# A helical minibinder against Yersinia enterocolitica acylphosphatase

The target was acylphosphatase from Yersinia enterocolitica serotype O:8 / biotype 1B, a small enzyme that hydrolyses acyl phosphates. The site comprised a glycine-rich loop, the helix following it, and neighbouring strands and loops, including the C-terminus.

Target sequence: MAKVCIAAYVYGVVQGVGFRYSTQRQALALGVTGYARNCDDGSVEVVAYGEQQAVEQLMEWIKQGGPRGARVDRLLTEPYPATPFETFKIRY

Starting binder, 78 residues: SELEILKVLAEYLEKGEFSKVLDELEEYVEESGSKILAEIMEVFLKIKENNPFSPKPEASKQAKAMLKEILEKLEASQ

In silico complex, binder last:
């Protein structure tokens, strides 16, 4: 029932390993919209919008390490303005 | 075009820049919606997963061989 929107900042070995692509596929399978973007400091910003349980499942997948080629050392989340994204995109 | 994109990726692989190839391929797949590029992405991800701590040259060599074969087939069909 409740839709949520959060911004997650993912630190570790998360660029150059297909993290954005893998996150996009996970999000689409869960019905989560938003985006994943590589940041200049080497982190990935993941903005996720959807049903609370689905967004929580996506965050748990990230917390557990995301794709096998990545390493997630730290995950920082914060509320994001409720933004009904149409799909889940990769941004630059 | 897919051919032009693949040529650029091959250049990065010749320089040993596999991580840059993965980053660029993510963006090209997003922009184009190309099934061919998405399939290449899936293969390159499996190469990376099998070589998480391997030197770039081994992963790059396998990726280069695949890309060369695809380029030859695409150019032959032109």
């Amino acid at each position: 029932m409740a839709k949520v929107c959060i911004a997650a900042y993912v630190y570790g070995v998360v660029q150059g390993v297909g993290f954005r692509y893998s996150t996009q596929r996970q999000a689409l399978a869960l019905g989560v919209t938003g985006y994943a973007r590589n940041c200049d400091d080497g982190s990935v910003e993941v903005v996720a919008y959807g049903e609370q349980q689905a967004v929580e499942q996506l965050m748990e997948w990230i917390k557990q390490g995301g794709p096998r080629g990545a390493r997630v050392d730290r995950l920082l989340t914060e509320p994001y303005p409720a933004t009904p994204f149409e799909t889940f995109k990769i941004r630059y | 075009s897919e051919l032009e994109i693949l040529k650029v990726l091959a250049e990065y692989l010749e320089k040993g820049e596999f991580s840059k190839v993965l980053d660029e391929l993510e963006e090209y797949v997003e922009e184009s919606g190309s099934k061919i590029l998405a399939e290449i992405m899936e293969v390159f991800l499996k190469i990376k997963e099998n070589n998480p701590f391997s030197p770039k040259p081994e992963a790059s060599k396998q990726a280069k061989a695949m890309l060369k074969e695809i380029l030859e087939k695409l150019e032959a069909s032109q």

All structures and outcomes here were computed, and none was measured. At each step, a script applied mutations to the current lead, the best design up to that point.

## Contacts along the target helix and glycine-rich loop

Step 1 tried Glu30Asn + Met41Pro + Leu45Pro. Binder Glu30 had hydrogen-bonded to target Gln24 and the Ile90 backbone, while binder Met41 and Leu45 lay against target Tyr21. The variant came out far behind the starting design in the prediction and was dropped. It had no reliable placement on the target, plausibly because two prolines, which lack backbone NH groups, disrupted binder helix 3.

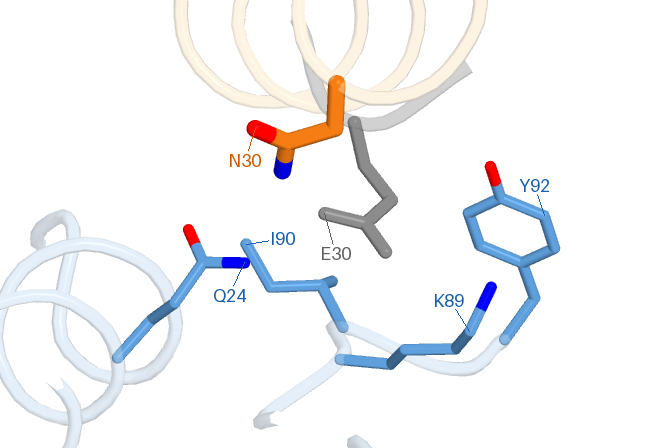
Glu30Asn is overlaid on the earlier pose, with the old side chain gray, the new one orange, and target Gln24, Lys89, Ile90 and Tyr92 blue. The close-ups each come from a single predicted structure, whose polar contacts are dashed; the discussion ignores those that don't recur across predictions.

Step 2, Ser19Gly + Leu22Ile + Lys48Gln, changed residues resting on the target loop at Gly16 and Val17. It came out ahead and became the current lead. Binder Gly19 only grazed the loop, Ile22 preserved the packing, and Gln48 added a hydrogen bond to the target's Val17 backbone. A neutral amide suits exposed backbone, which may have helped, although no mutation was tested alone.

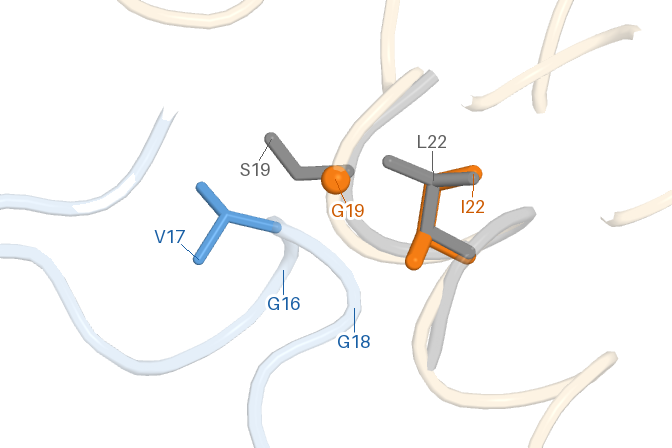
Leu22Ile and Ser19Gly are shown beside target Gly16, Val17 and Gly18.

Step 3 introduced Asp23Asn + Glu27Phe + Glu42Gln. Binder Asp23 and Glu27 had formed salt bridges with target Arg20, and binder Glu42 with target Arg25. The prediction put this variant far behind the current lead. No dependable complex emerged, suggesting that the arginines needed at least some of those acidic partners.

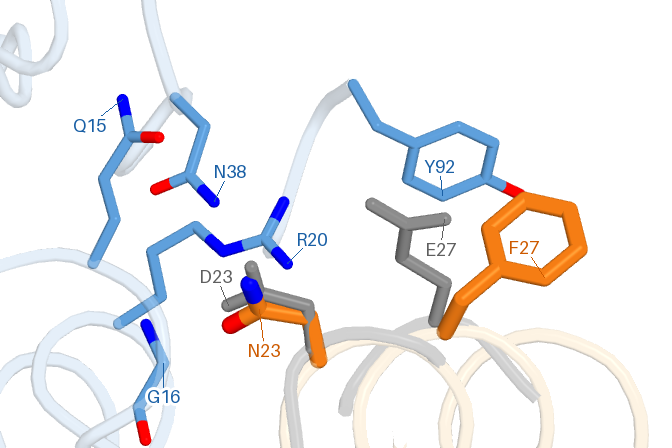
Asp23Asn and Glu27Phe are overlaid on the earlier pose near target Gly16, Arg20, Asn38 and Tyr92.

Step 4 made Met41Leu + Leu45Tyr + Glu49Ile in binder helix 3, where the first two residues had touched target Tyr21 and the third target Arg68. It came out behind. Binder Leu41 stayed on the ring, Tyr45 reached target Ser22 and Pro67 instead, and Ile49 had no lasting contact. Contacts appeared elsewhere, but some packing on target Val17, Arg20 and Tyr21 disappeared, so the binder may have settled less favorably.

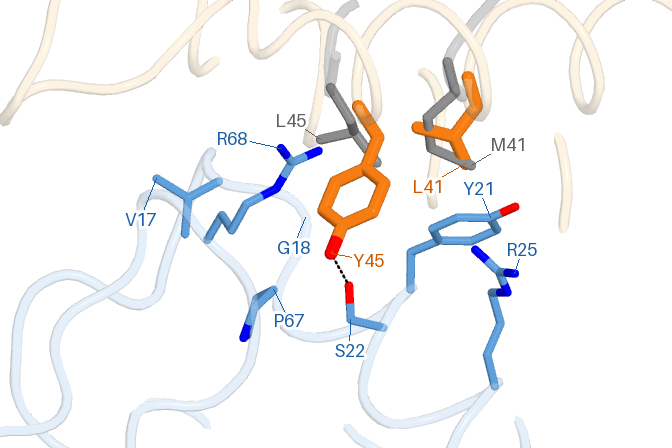
Leu45Tyr and Met41Leu are shown with target Tyr21, Ser22, Pro67 and Arg68.

## Around the target's Arg20 and Tyr21

In step 5, Lys7Arg + Ala38Thr + Val43Ile altered positions without persistent target contacts. The variant came out ahead in the prediction and was carried forward. Only binder Thr38 reached the target, brushing Tyr21, so the contacts offered little explanation.

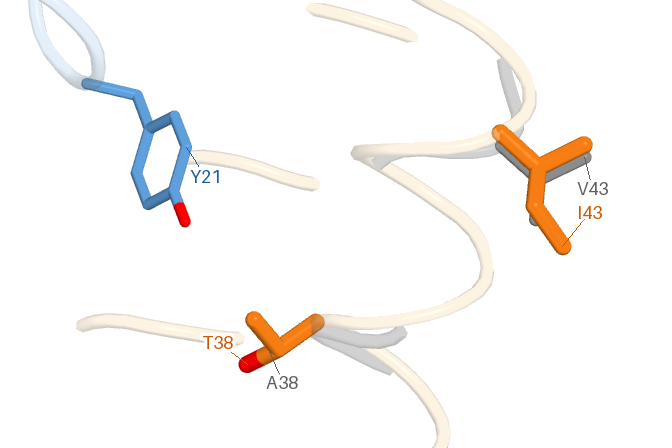
Ala38Thr and Val43Ile are shown with target Tyr21.

Step 6 combined Glu30Asn + Met41Ile + Glu42Gln. Binder Glu30 had touched target Gln24, Lys89 and Ile90, and the other two had met target Tyr21. This design fell far behind. Most contacts survived, but binder Asn30 no longer touched target Lys89, and binder Gln48 lost its hydrogen bond to target Val17. Those changes looked small for such a drop; shorter reach at position 30 or the removal of two negative charges near a basic surface may have contributed.

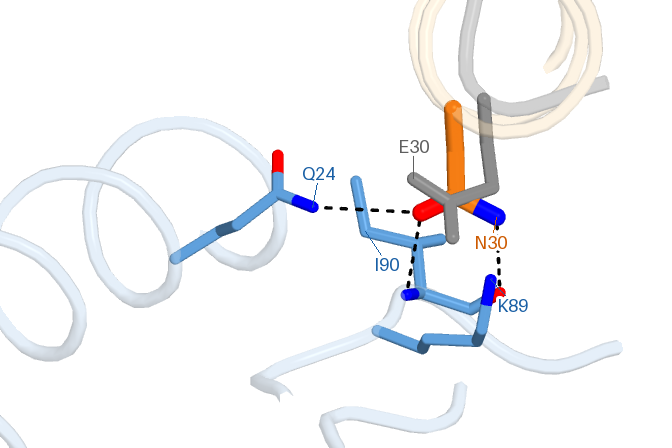
Glu30Asn is shown beside target Gln24, Lys89 and Ile90.

Step 7 tested Glu26Asn + Glu27Pro + Leu45Ile. Both binder glutamates had paired with target Arg20, and Glu26 also hydrogen-bonded to the target backbone at Arg20 and Tyr21. Binder Leu45 lay against target Gly18. The result came out far behind, with no credible docking. A carboxylate suits the free NH groups at the start of a helix, so losing Glu26 was a likely cause, as was putting proline within binder helix 2.

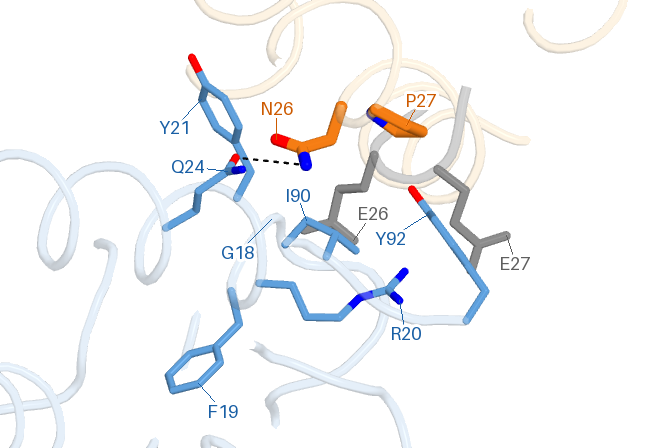
Glu26Asn and Glu27Pro are shown with target Gly18, Phe19, Arg20, Tyr21 and Tyr92.

Step 8, Tyr28Lys + Val29Ile + Ile40Val, involved residues that had no regular contact with the target. The prediction placed it ahead, making it the current lead. Binder Ile29 lightly touched target Tyr21, binder Gln48 gained packing on target Gly69, and binder Leu45 left target Gly18. A small adjustment between the binder's helices might have improved the fit.

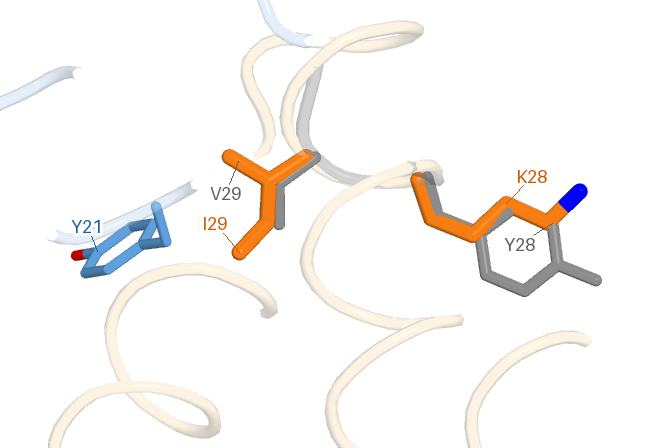
Val29Ile and Tyr28Lys are shown with target Tyr21.

Step 9 applied Glu26Ser + Glu27Asp + Glu42Arg to the binder glutamates paired with target Arg20 and Arg25. It came out far behind in the prediction. The binder could not be placed with confidence. Serine was probably too short to replace Glu26 against the target backbone, aspartate offered less reach, and the new arginine may have repelled target Arg25.

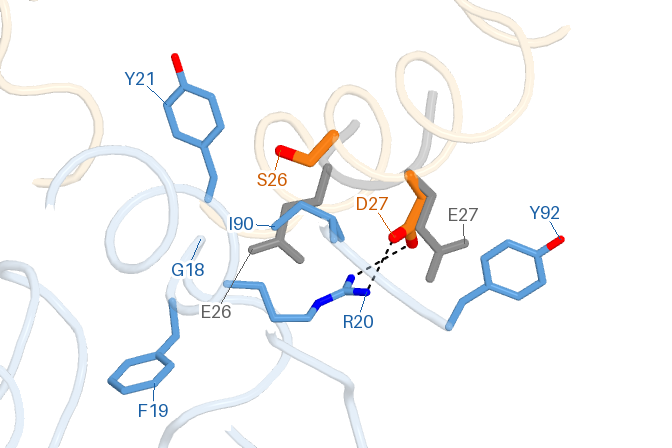
Glu26Ser and Glu27Asp are shown near target Phe19, Arg20, Tyr21 and Tyr92.

## The interface rim and the scaffold behind it

Step 10 made Leu9Phe + Pro55Ser + Lys64Leu in binder helix 1, a loop and helix 4, all without sustained target contact. This variant came out ahead and took over as the current lead. The new residues did not engage the target either, leaving the gain unexplained by contacts, though an effect on the binder's fold was possible.

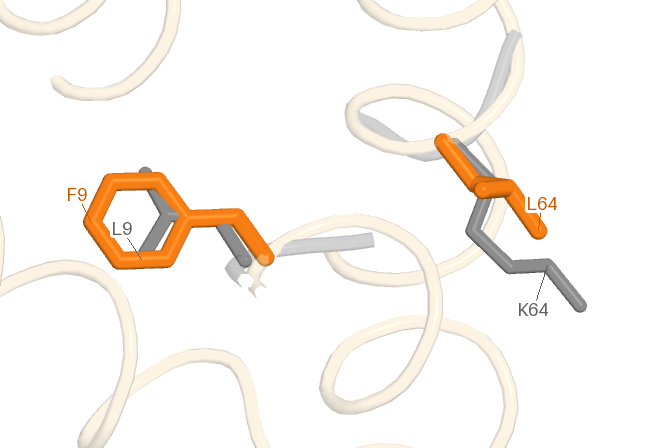
Leu9Phe and Lys64Leu are shown with no target residue close enough to draw.

Step 11 tried Leu3Ala + Glu27Lys + Phe53Met. Binder Leu3 had no stable target contact, Glu27 had touched target Arg20 and Tyr92, and binder Phe53 had rested on target Gly69 and Ala70. The design came out behind. Binder Lys27 retained only target Tyr92, and binder Met53 merely grazed target Val13. Binder Asp23 and Glu26 also lost hydrogen bonds, despite added packing on target Tyr21. Reversing a charge beside the arginine may have unsettled that network, and the missing aromatic ring could also have mattered.

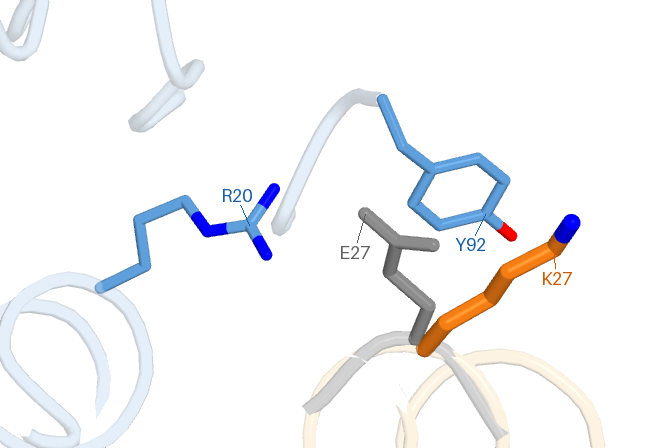
Glu27Lys is shown with target Arg20 and Tyr92.

Step 12, Lys35Pro + Met66Ala + Glu69Lys, changed residues with no consistent target partner. It came out about level in the prediction and was not adopted. The replacements also stayed off the target. Proline was perhaps tolerated because position 35 lay near the start of binder helix 3, where its missing NH matters less.

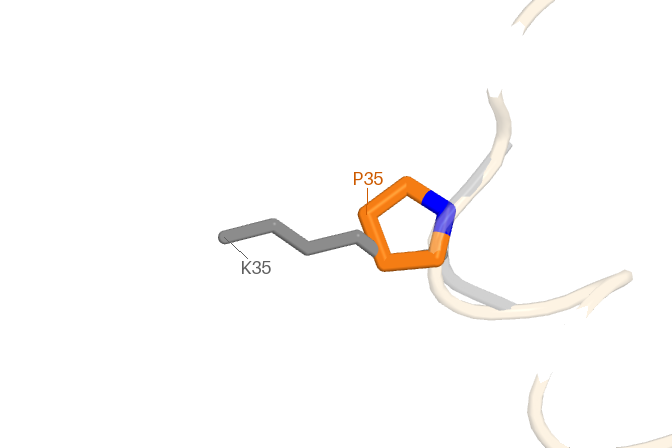
Lys35Pro is shown with no target residue within drawing range.

## The acidic face of binder helix 2 and its neighbours

Step 13 introduced Asp23Asn + Glu26Lys + Glu31Tyr. Binder Asp23 had bonded to target Gly16, Arg20 and Asn38, binder Glu26 to the target backbone from Phe19 to Tyr21, and binder Glu31 to target Tyr92. The prediction left it far behind, without a trustworthy bound arrangement. Three acids were gone, and lysine probably suited neither the backbone NH groups nor the adjacent arginine.

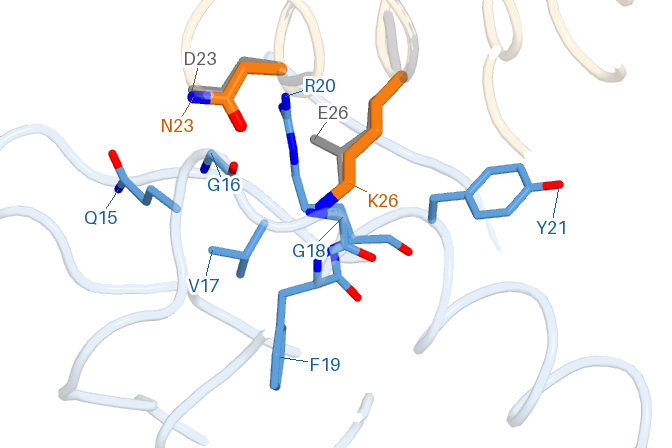
Glu26Lys and Asp23Asn are overlaid on the earlier pose beside target Gln15 through Tyr21.

Step 14 tested Glu26Ala + Glu30Lys + Gln48Glu. The original residues had all hydrogen-bonded to target backbone, at Phe19 to Tyr21, Ile90 and Val17 respectively. The variant came out far behind, and its position on the target was uncertain. Alanine could not supply the side-chain bonds of Glu26, and binder Lys30 may have been repelled by target Lys89.

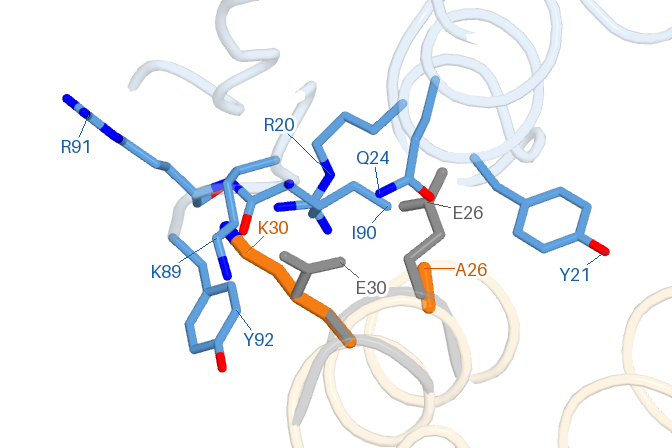
Glu26Ala and Glu30Lys are overlaid on the earlier pose near target Arg20, Tyr21, Gln24, Lys89 and Ile90.

In step 15, Phe18Trp + Ile36Val + Pro57Ala replaced residues lacking steady contact with the target. The design finished roughly even with the current lead, which was retained. Binder Trp18 skimmed target Gly16 and binder Ile29 settled against target Tyr21, apparently adding little.

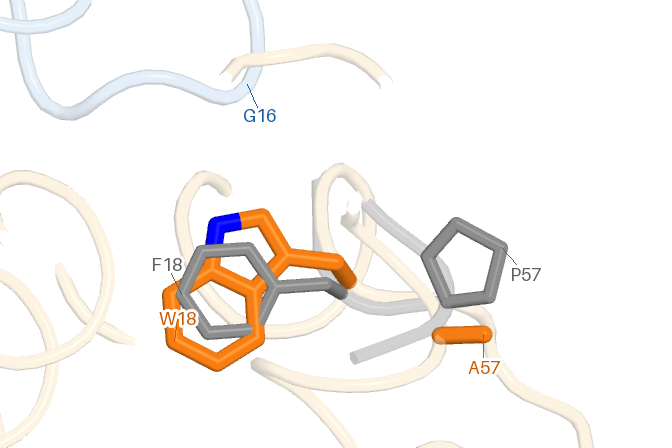
Phe18Trp and Pro57Ala are shown with target Gly16.

Step 16 combined Glu30Asp + Met41Trp + Leu45Met. Binder Glu30 had bridged target Gln24 and Ile90, while the other two leaned on target Tyr21. It came out far behind in the prediction. Binder Asp30 kept both hydrogen bonds and gained a salt bridge to target Lys89, Trp41 touched target Gly18 and Tyr21, and binder Met45 moved onto target Val17 and Gly18. However, binder Glu42 lost its hydrogen bond to target Tyr21, and binder Glu26 and Glu31 lost some packing. The shorter acid or the bulky tryptophan may have strained the fit, though the contacts did not clearly explain so large a drop.

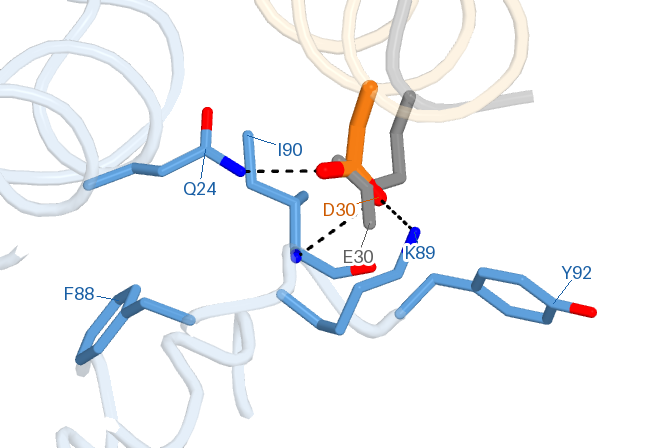
Glu30Asp is shown with target Gln24, Phe88, Lys89, Ile90 and Tyr92.

## The whole interface

The best design was the lead from step 10, carrying the mutations of steps 2, 5, 8 and 10. It came out far ahead of the start, with a confidently predicted interface.

Final sequence: SELEILRVFAEYLEKGEFGKVIDELEEKIEESGSKILTEVMEIFLKIQENNPFSSKPEASKQALAMLKEILEKLEASQ

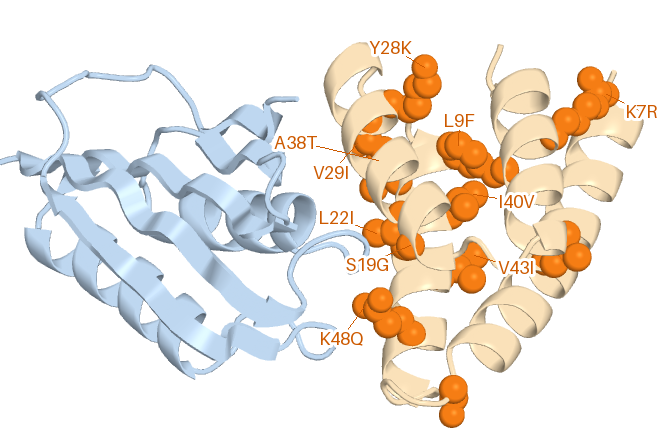
The final complex is shown with the target pale blue, the binder pale orange, and side chains that differ from the start as orange spheres.

The predictions favored an acidic face on binder helix 2. At its centre, Glu26 met the target backbone from Phe19 to Tyr21 and joined binder Asp23 and Glu27 around target Arg20. Binder Glu30 reached target Gln24 and Ile90, and binder Glu31 reached target Tyr92.

On binder helix 3, they favored hydrophobic Met41 and Leu45 against target Tyr21, with binder Glu42 bonding to that tyrosine and target Arg25. The target's Gly16 and Val17 were served by an aliphatic residue at binder position 22 and an amide at 48, while binder Phe53 covered target Gly69 and Ala70.

The predictions disfavored combinations that neutralized, reversed or shortened the interface acids, put proline in the middle of a contacting helix, or reshaped binder positions 41 and 45. Because mutations always came in groups, these preferences remained inferences for any single position. Every predicted gain left the acidic face intact and came from changes at the rim or in the supporting scaffold.